The target is phenylacetate-CoA oxygenase subunit PaaJ, from Bacillales.

Target sequence: METQIKVEEVWETLKQVKDPELPTVSIVEMGMVKDVRCHGQAVEVEIIPTFVGCPALELIKKDVVQHLKALFPEEQIKVRFVLDIPWTSDRISEEGRENLKKMGIAPPPREYQAGQKWIVKCPYCHSPKTVMENLFGPTACRSILYCTKCKNPFEAIKPV

Starting minibinder: SPPMSLRDVIEHIVVDFARISPGITEEDARELLEVLLKIAENTKDLDELMEKIKQESLKVIKKNYPDVKVDEEGLTRWIKHFFDIYERSKEENN

This is the structural model for those sequences.
């Protein structure tokens, strides 16, 4: 009766799972999905959290399960957080970066190295003439900045 | 797998610290780690330990961002989440 579900279909479903704090950006776009494995009627999804202390992790797990219930029996869905592999900001896809800018959130620079100065460009006008107003935004992973060129406040995701 | 040790928690805090304070050097991170491990060895009360971790973290942040506002309540919440994970690790480990 039940058909075998292809891994590609699981990945497509996961693109509908949004970060609760970044509603236009999926967990796939954020590079959080490490691996997907299917075994008959069972599925295992491995997720690298963007921050170990992120309070949204249980919400993400619940949302993944809710979406995958359309494909698998709930008891056969396993979601695991991988805590020993650090998420890096280079994992954010180009589509994710564009979606962040649409929200007024500056995406992190690529290939950031520890100790480099963090230069933030305005997500609206692309000017580097930005001033950091608060190291912490709504969460520890974001900062609050102001663009002195276009006079817009914005948030930025910290590189790692 | 074994439950997280207190040392593991401190190491995770320092690793993730670069994510909340971009521009921290490797040397600053190593020095912070050494200080925090000594504090952990000498502090038995968990609330007191978290406060000391916050204060040492703020010193490094203020060195790199001297003119930038820092939400200390946000930093407290961030540190607490690591210790919540630590506590859960002890309860749920196989």
């Amino acid at each position: 009766m039940e058909t075998q579900i292809k891994v590609e279909e699981v990945w497509e479903t996961l693109k509908q799972v949004k970060d609760p704090e970044l509603p236009t950006v999926s967990i796939v776009e954020m590079g959080m999905v490490k691996d997907v494995r299917c075994h008959g009627q069972a599925v295992e999804v491995e997720i690298i959290p963007t921050f170990v202390g992120c309070p949204a992790l249980e919400l993400i797990k619940k949302d993944v399960v809710q979406h995958l219930k359309a494909l698998f029996p709930e008891e056969q869905i396993k979601v695991r957080f991988v805590l020993d592999i650090p998420w890096t900001s280079d994992r954010i896809s180009e589509e994710g970066r564009e979606n962040l800018k649409k929200m007024g959130i500056a995406p992190p620079p690529r290939e950031y190295q520890a100790g480099q100065k963090w230069i933030v460009k305005c997500p609206y006008c692309h000017s580097p003439k930005t001033v950091m107003e608060n190291l912490f935004g709504p969460t520890a992973c974001r900062s609050i900045l102001y663009c002195t060129k276009c006079k817009n406040p914005f948030e930025a995701i910290k590189p790692v | 797998s074994p439950p997280m040790s207190l040392r593991d928690v401190i190491e995770h805090i320092v690793v993730d610290f670069a994510r909340i304070s971009p521009g921290i050097t490797e040397e600053d991170a190593r020095e912070l780690l050494e200080v925090l491990l000594k504090i952990a060895e000498n502090t038995k009360d968990l609330d007191e330990l978290m406060e000391k971790i916050k204060q040492e973290s703020l010193k490094v942040i203020k060195k790199n961002y001297p003119d930038v506002k820092v939400d200390e309540e946000g930093l407290t919440r961030w540190i607490k989440h690591f210790f919540d994970i630590y506590e859960r690790s002890k309860e749920e480990n196989n």

All structures and binding effects described here are computed predictions, not laboratory measurements.

## Mutant 1

Problem: Should we expect the binder swaps Leu75Ala and Ile85Asn to leave binding intact, or change it?

Solution: Leave it about intact, the model predicts. Ala75 gives up most of leucine's packing on target Phe136, and Asn85 loses isoleucine's contact with target Val52. Why this costs so little is unclear. The starting design remains the incumbent, the best so far.

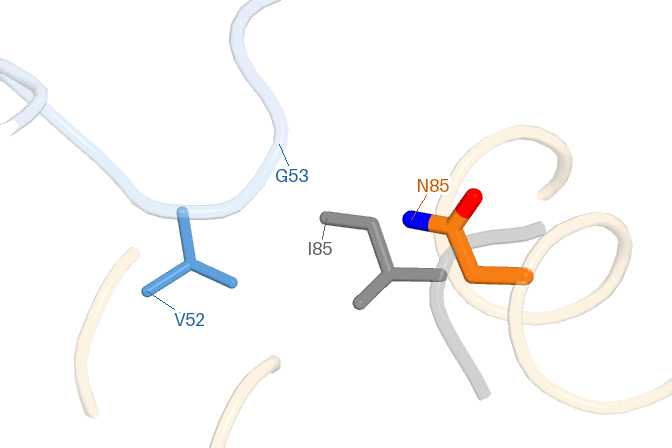
Ile85Asn near target Val52 and Gly53, with the old side chain gray, the new one orange and target residues blue. Only one of the repeated predictions is pictured each time, with dashes for its possible hydrogen bonds; a bond that most other predictions lack is treated as absent in the text.

## Mutant 2

Problem: What do Ala18Trp and Gly23Leu do to binding?

Solution: They severely impair predicted binding, and the binder finds no reliable placement. Ala18 only grazed target Pro159, while Gly23 hydrogen-bonded to target Tyr112 through its backbone. Either larger residue could be crowding the fit.

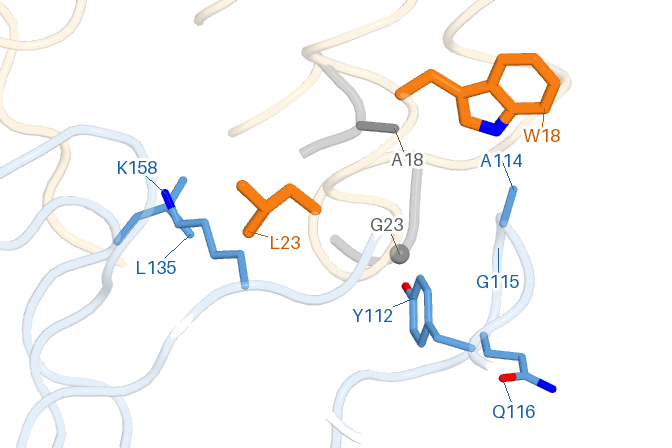
Gly23Leu and Ala18Trp overlaid on the earlier pose, near target Tyr112, Gly115 and Leu135.

## Mutant 3

Problem: Do Arg19Lys and Gly74Lys favor or disfavor binding?

Solution: They strongly favor it in the prediction, and this becomes the incumbent. Lys19 keeps arginine's contact with target Val160 and trades a hydrogen bond to the Thr50 backbone for packing on Phe51. Where glycine hardly reached the target, Lys74 lies against Phe136 and Pro138 and bonds to the Gly137 backbone. Lysine's hydrocarbon stem may suit both nonpolar patches, but neither swap is isolated.

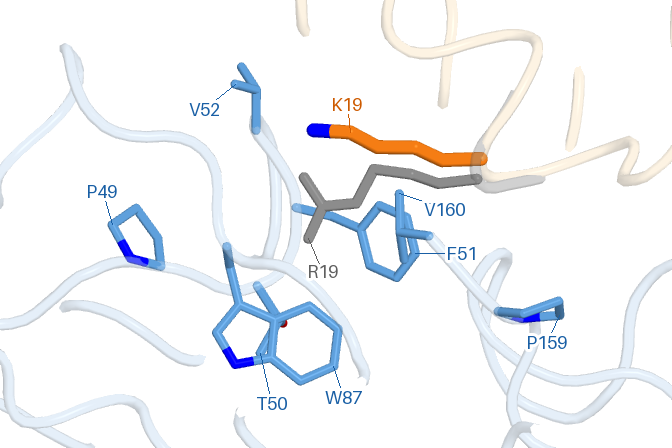
Arg19Lys beside target Thr50, Phe51 and Val160.

## Mutant 4

Problem: Is Ile20Thr a gain or a loss?

Solution: A predicted loss. Threonine retains isoleucine's contacts with target Phe136, Ala140 and Lys158, and adds Phe51, but binder Asp71 and Lys74 slip off Phe136. A hydroxyl probably sits poorly in such greasy surroundings.

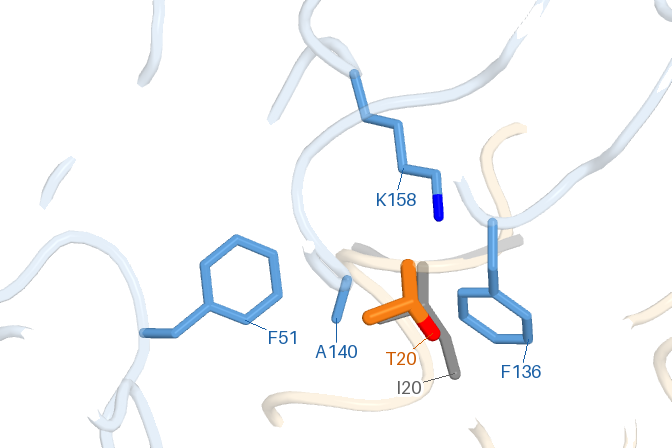
Ile20Thr among target Phe51, Phe136, Ala140 and Lys158.

## Mutant 5

Problem: Good or bad for binding: Ser21Arg?

Solution: Very bad, as modelled, with no trustworthy pose. The small loop serine just brushed target Leu135, so a long, charged side chain may be hard to accommodate there.

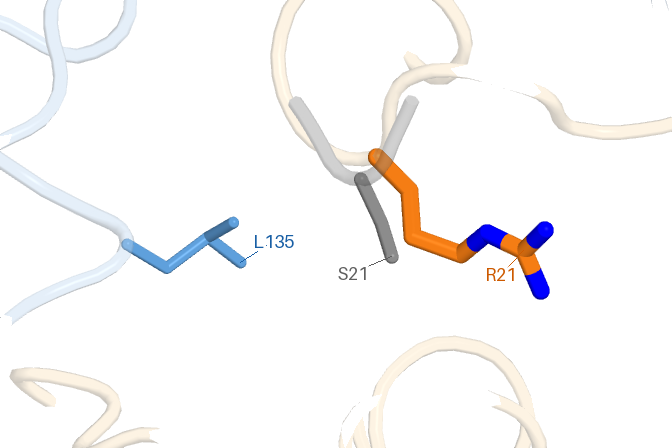
Ser21Arg near target Leu135.

## Mutant 6

Problem: Will Ile20Val and His81Asn leave binding intact, or change it?

Solution: Change it for the worse, by prediction. The shorter Val20 still meets target Phe136 and Lys158 but no longer reaches Ala140. Asn81 drops histidine's packing on target Gly53. Either gap could be responsible.

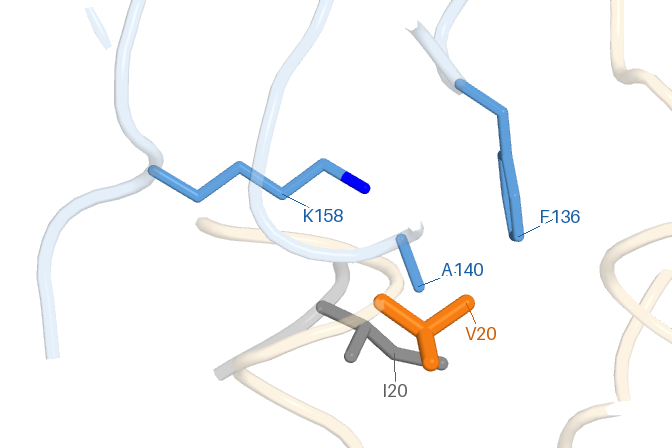
Ile20Val with target Phe136, Ala140 and Lys158.

## Mutant 7

Problem: How do Ser21Leu and His81Tyr affect binding?

Solution: They impair computed binding. Leu21 rests more fully on target Leu135 than serine did, and the ring at binder position 81 shifts from target Gly53 to Pro55. The contacts do not explain the decline, though position 21 may again dislike bulk.

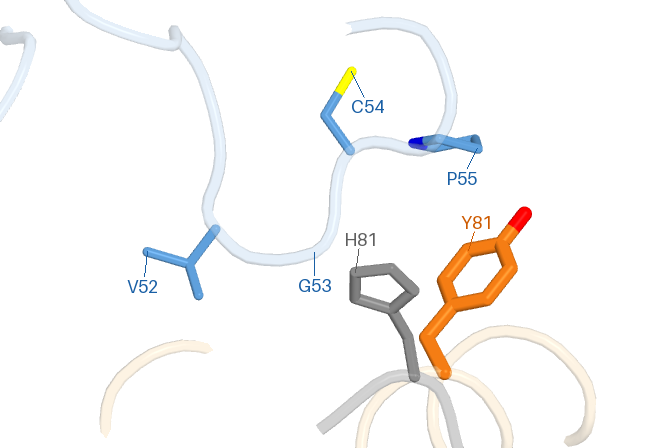
His81Tyr beside target Gly53 and Pro55.

## Mutant 8

Problem: Do His81Asn and Ser89Ile help or hinder binding?

Solution: They help in the model, giving a new incumbent. Asn81 preserves histidine's contact with target Gly53. Ser89 had no lasting partner, whereas Ile89 nestles against target Val52, Phe81 and Leu83. Covering that hydrophobic patch is a plausible source of the gain, although the swaps come together.

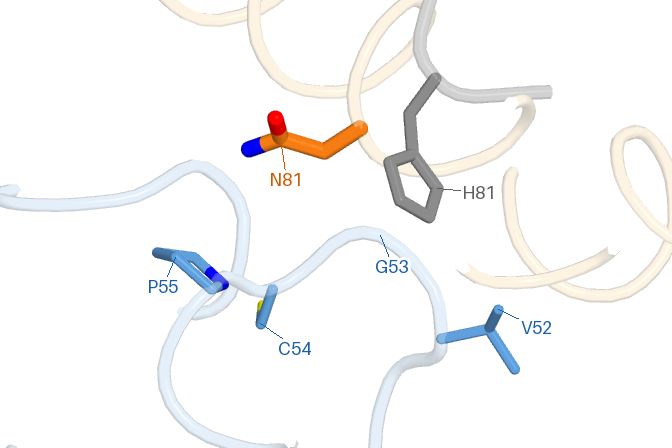
His81Asn along target Val52 to Pro55.

## Mutant 9

Problem: Do Gly23Asp and Lys74Ala amount to a gain or a loss?

Solution: Seemingly a wash in the prediction, so the incumbent stays. Position 23 exchanges its bond to target Tyr112 for one to the Trp118 backbone, while binder Pro22 picks up Tyr112. Ala74 keeps only Phe136 of the target stretch that lysine covered, up to Thr139. Those extra contacts may be dispensable, or the swaps may offset each other.

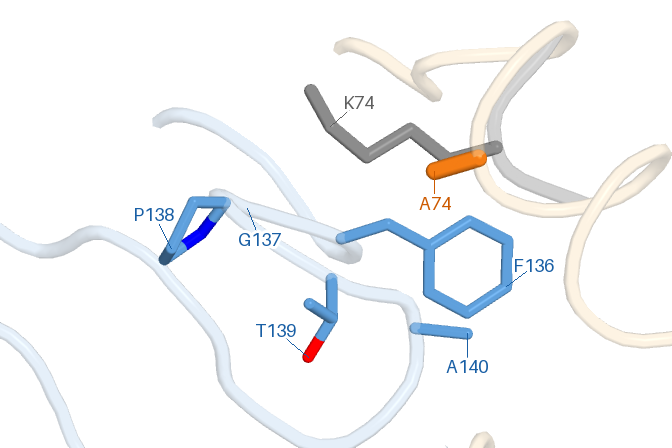
Lys74Ala facing target Phe136 to Ala140.

## Mutant 10

Problem: Good or bad: Asn93Met?

Solution: Bad for predicted binding. Asparagine hydrogen-bonds to target Arg80 and the Phe81 backbone, while methionine merely skims Phe81 and Leu83. This target strand appears to want a polar partner that can bond to it.

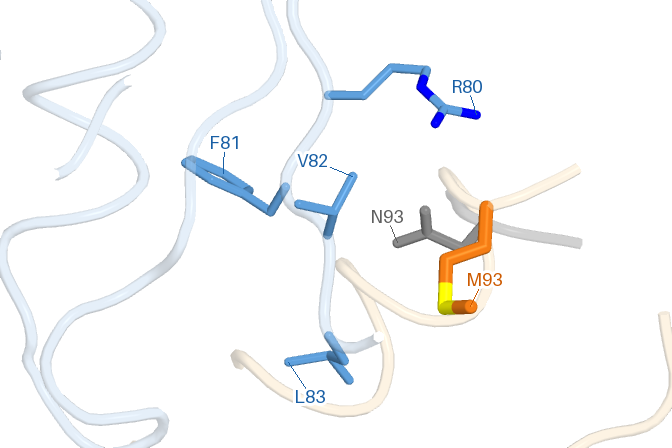
Asn93Met near target Arg80, Phe81 and Leu83.

## Mutant 11

Problem: Should Val68Phe and Lys74Leu preserve binding, or change it?

Solution: Change it, much for the worse, in the model, which cannot place the binder with confidence. Val68 fitted against target Met132, Asn134 and Leu135, and Lys74 along Phe136 to Thr139. Since alanine was tolerated at 74, an oversized ring at 68 is the likelier cause.

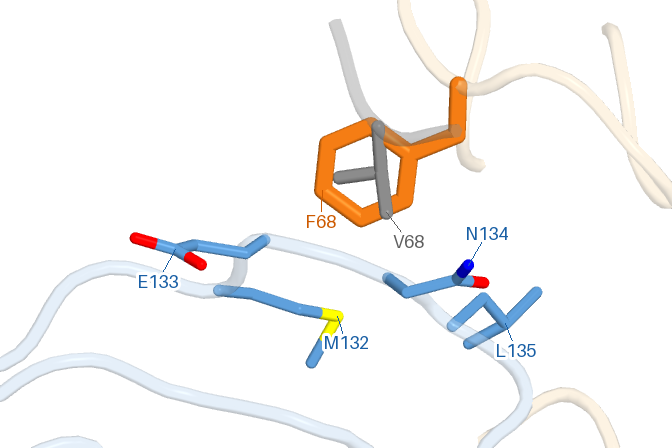
Val68Phe by target Met132 to Leu135.

## Mutant 12

Problem: What does Lys19Glu do to binding?

Solution: It sharply impairs predicted binding. Glutamate touches target Phe51 and Val160 just as lysine did, so packing offers no explanation. The reversed charge may be unwelcome near the carboxylate of Val160, which ends the modelled target chain.

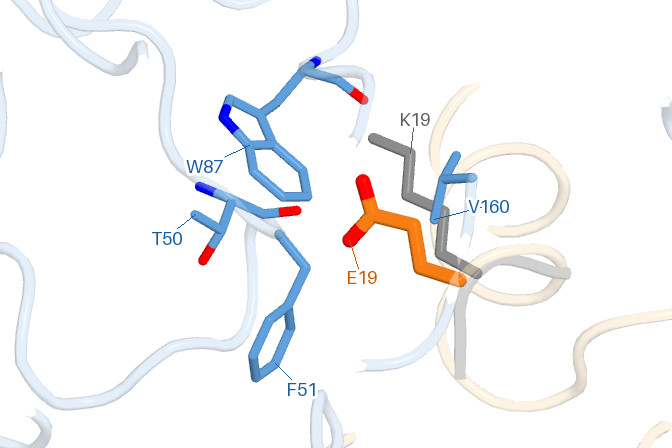
Lys19Glu beside target Phe51 and Val160.

## Mutant 13

Problem: Do Asp71Asn and Asn93Lys favor or disfavor binding?

Solution: They are predicted to disfavor it. Asn71 sits closer to target Phe136 than aspartate did, but Lys93 abandons the bonds to target Arg80 and Phe81. That echoes Asn93Met, and lysine may also be repelled by the arginine.

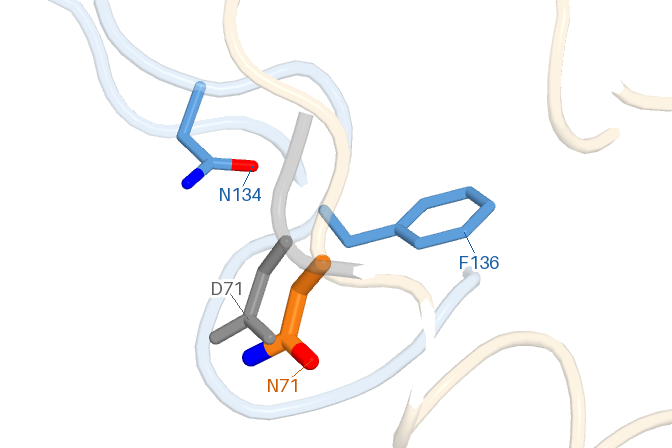
Asp71Asn near target Asn134 and Phe136.

## Mutant 14

Problem: Is Ile85Asn on its own a gain or a loss?

Solution: A large predicted gain, and the new incumbent. Isoleucine simply leaned on target Val52. Asparagine keeps that contact, adds Leu57 and hydrogen-bonds to the backbone of Val52 and Cys54. Elsewhere, binder Asp16 and Lys19 gain bonds to the same target loop. The amide seems to satisfy backbone groups that a hydrocarbon cannot.

In mutant 1, this swap found no stable partner. Leu75Ala accompanied it there and the later swaps were absent, so context apparently matters.

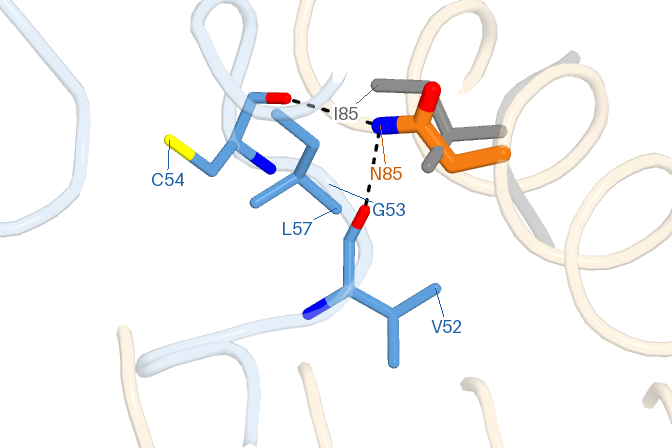
Ile85Asn with target Val52, Gly53, Cys54 and Leu57.

## Mutant 15

Problem: Good or bad for binding: Asp71Trp with Asn85Trp?

Solution: Very bad, the model says. Trp71 keeps aspartate's contact with target Phe136 and adds Asn134, but Trp85 forfeits all of asparagine's contacts. Binder Trp78 and Tyr86 lose packing too, suggesting that the bulky ring at 85 pushes their helix away.

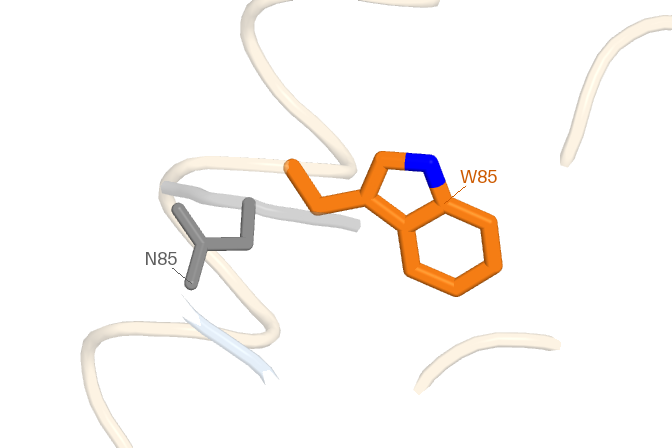
Asn85Trp, with the old binder overlaid on the new pose.

## Mutant 16

Problem: Will Lys74Leu alone leave binding intact, or change it?

Solution: Leave it essentially intact, by prediction, and the incumbent stays. Leucine holds target Phe136 and exchanges Gly137 and Pro138 for Thr139 and Ala140. Lysine's charge and hydrogen bond look optional, which further implicates Val68Phe in mutant 11.

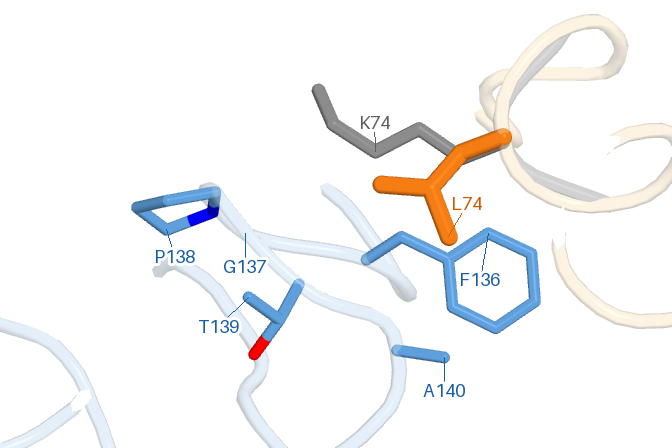
Lys74Leu along target Phe136 to Ala140.

## Mutant 17

Problem: What do Ile89Lys and Glu92Asp do to binding?

Solution: They greatly impair modelled binding. Ile89 packed on target Phe81 and Leu83, and Glu92 formed a salt bridge with target Lys61 despite nearby Glu58. Neither replacement holds a contact. Lysine is probably too polar for its patch, and aspartate may be too short, but their shares cannot be separated.

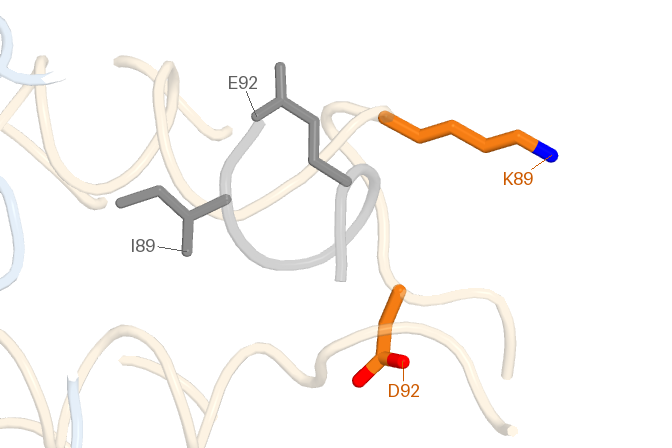
Ile89Lys and Glu92Asp, with the old binder overlaid on the new pose.

## Mutant 18

Problem: Do Glu26Leu and Phe82Asn help or hinder binding?

Solution: They hinder it in the prediction. Leu26 settles on target Ala114, which glutamate scarcely met. Asn82 still touches target Val52, but binder Ile20 loses target Phe51. Removing the aromatic ring may loosen the surrounding hydrophobic packing, though either swap could contribute.

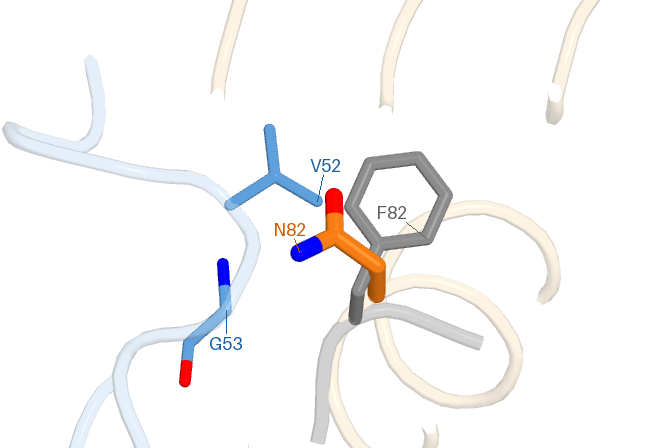
Phe82Asn beside target Val52 and Gly53.

## What this target wants

The best design is mutant 14, carrying Arg19Lys, Gly74Lys, His81Asn, Ile85Asn and Ser89Ile. It is predicted to bind far better than the start, with a confidently modelled interface.

Final sequence: SPPMSLRDVIEHIVVDFAKISPGITEEDARELLEVLLKIAENTKDLDELMEKIKQESLKVIKKNYPDVKVDEEKLTRWIKNFFDNYERIKEENN

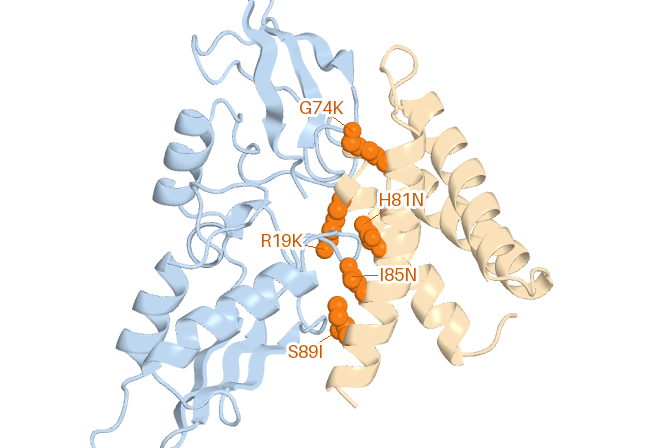
The final complex, with the target pale blue, the binder pale orange and the changed side chains as orange spheres.

The predictions favor hydrogen-bonding side chains where the target offers backbone. Binder Asn85, the clearest single improvement, joins Asp16, Lys19 and Asn81 along the target loop from Thr50 to Cys54. Asn93 serves similarly at target Arg80 and Phe81.

They also favor well-fitted hydrophobic residues: binder Ile20 against target Phe51, Phe136 and Ala140, Val68 against Met132 and Leu135, Phe82 on Val52, and Ile89 on Phe81 and Leu83. Binder Glu92 supplies a salt bridge to target Lys61, while position 74 tolerates lysine, leucine or alanine.

On the binder, the predictions argue against negative charge at 19, smaller or polar residues at 20, bulk at 21 and giving up Asn93. On the evidence of paired swaps, they also discourage large rings at 68 and 85 and charge at 89.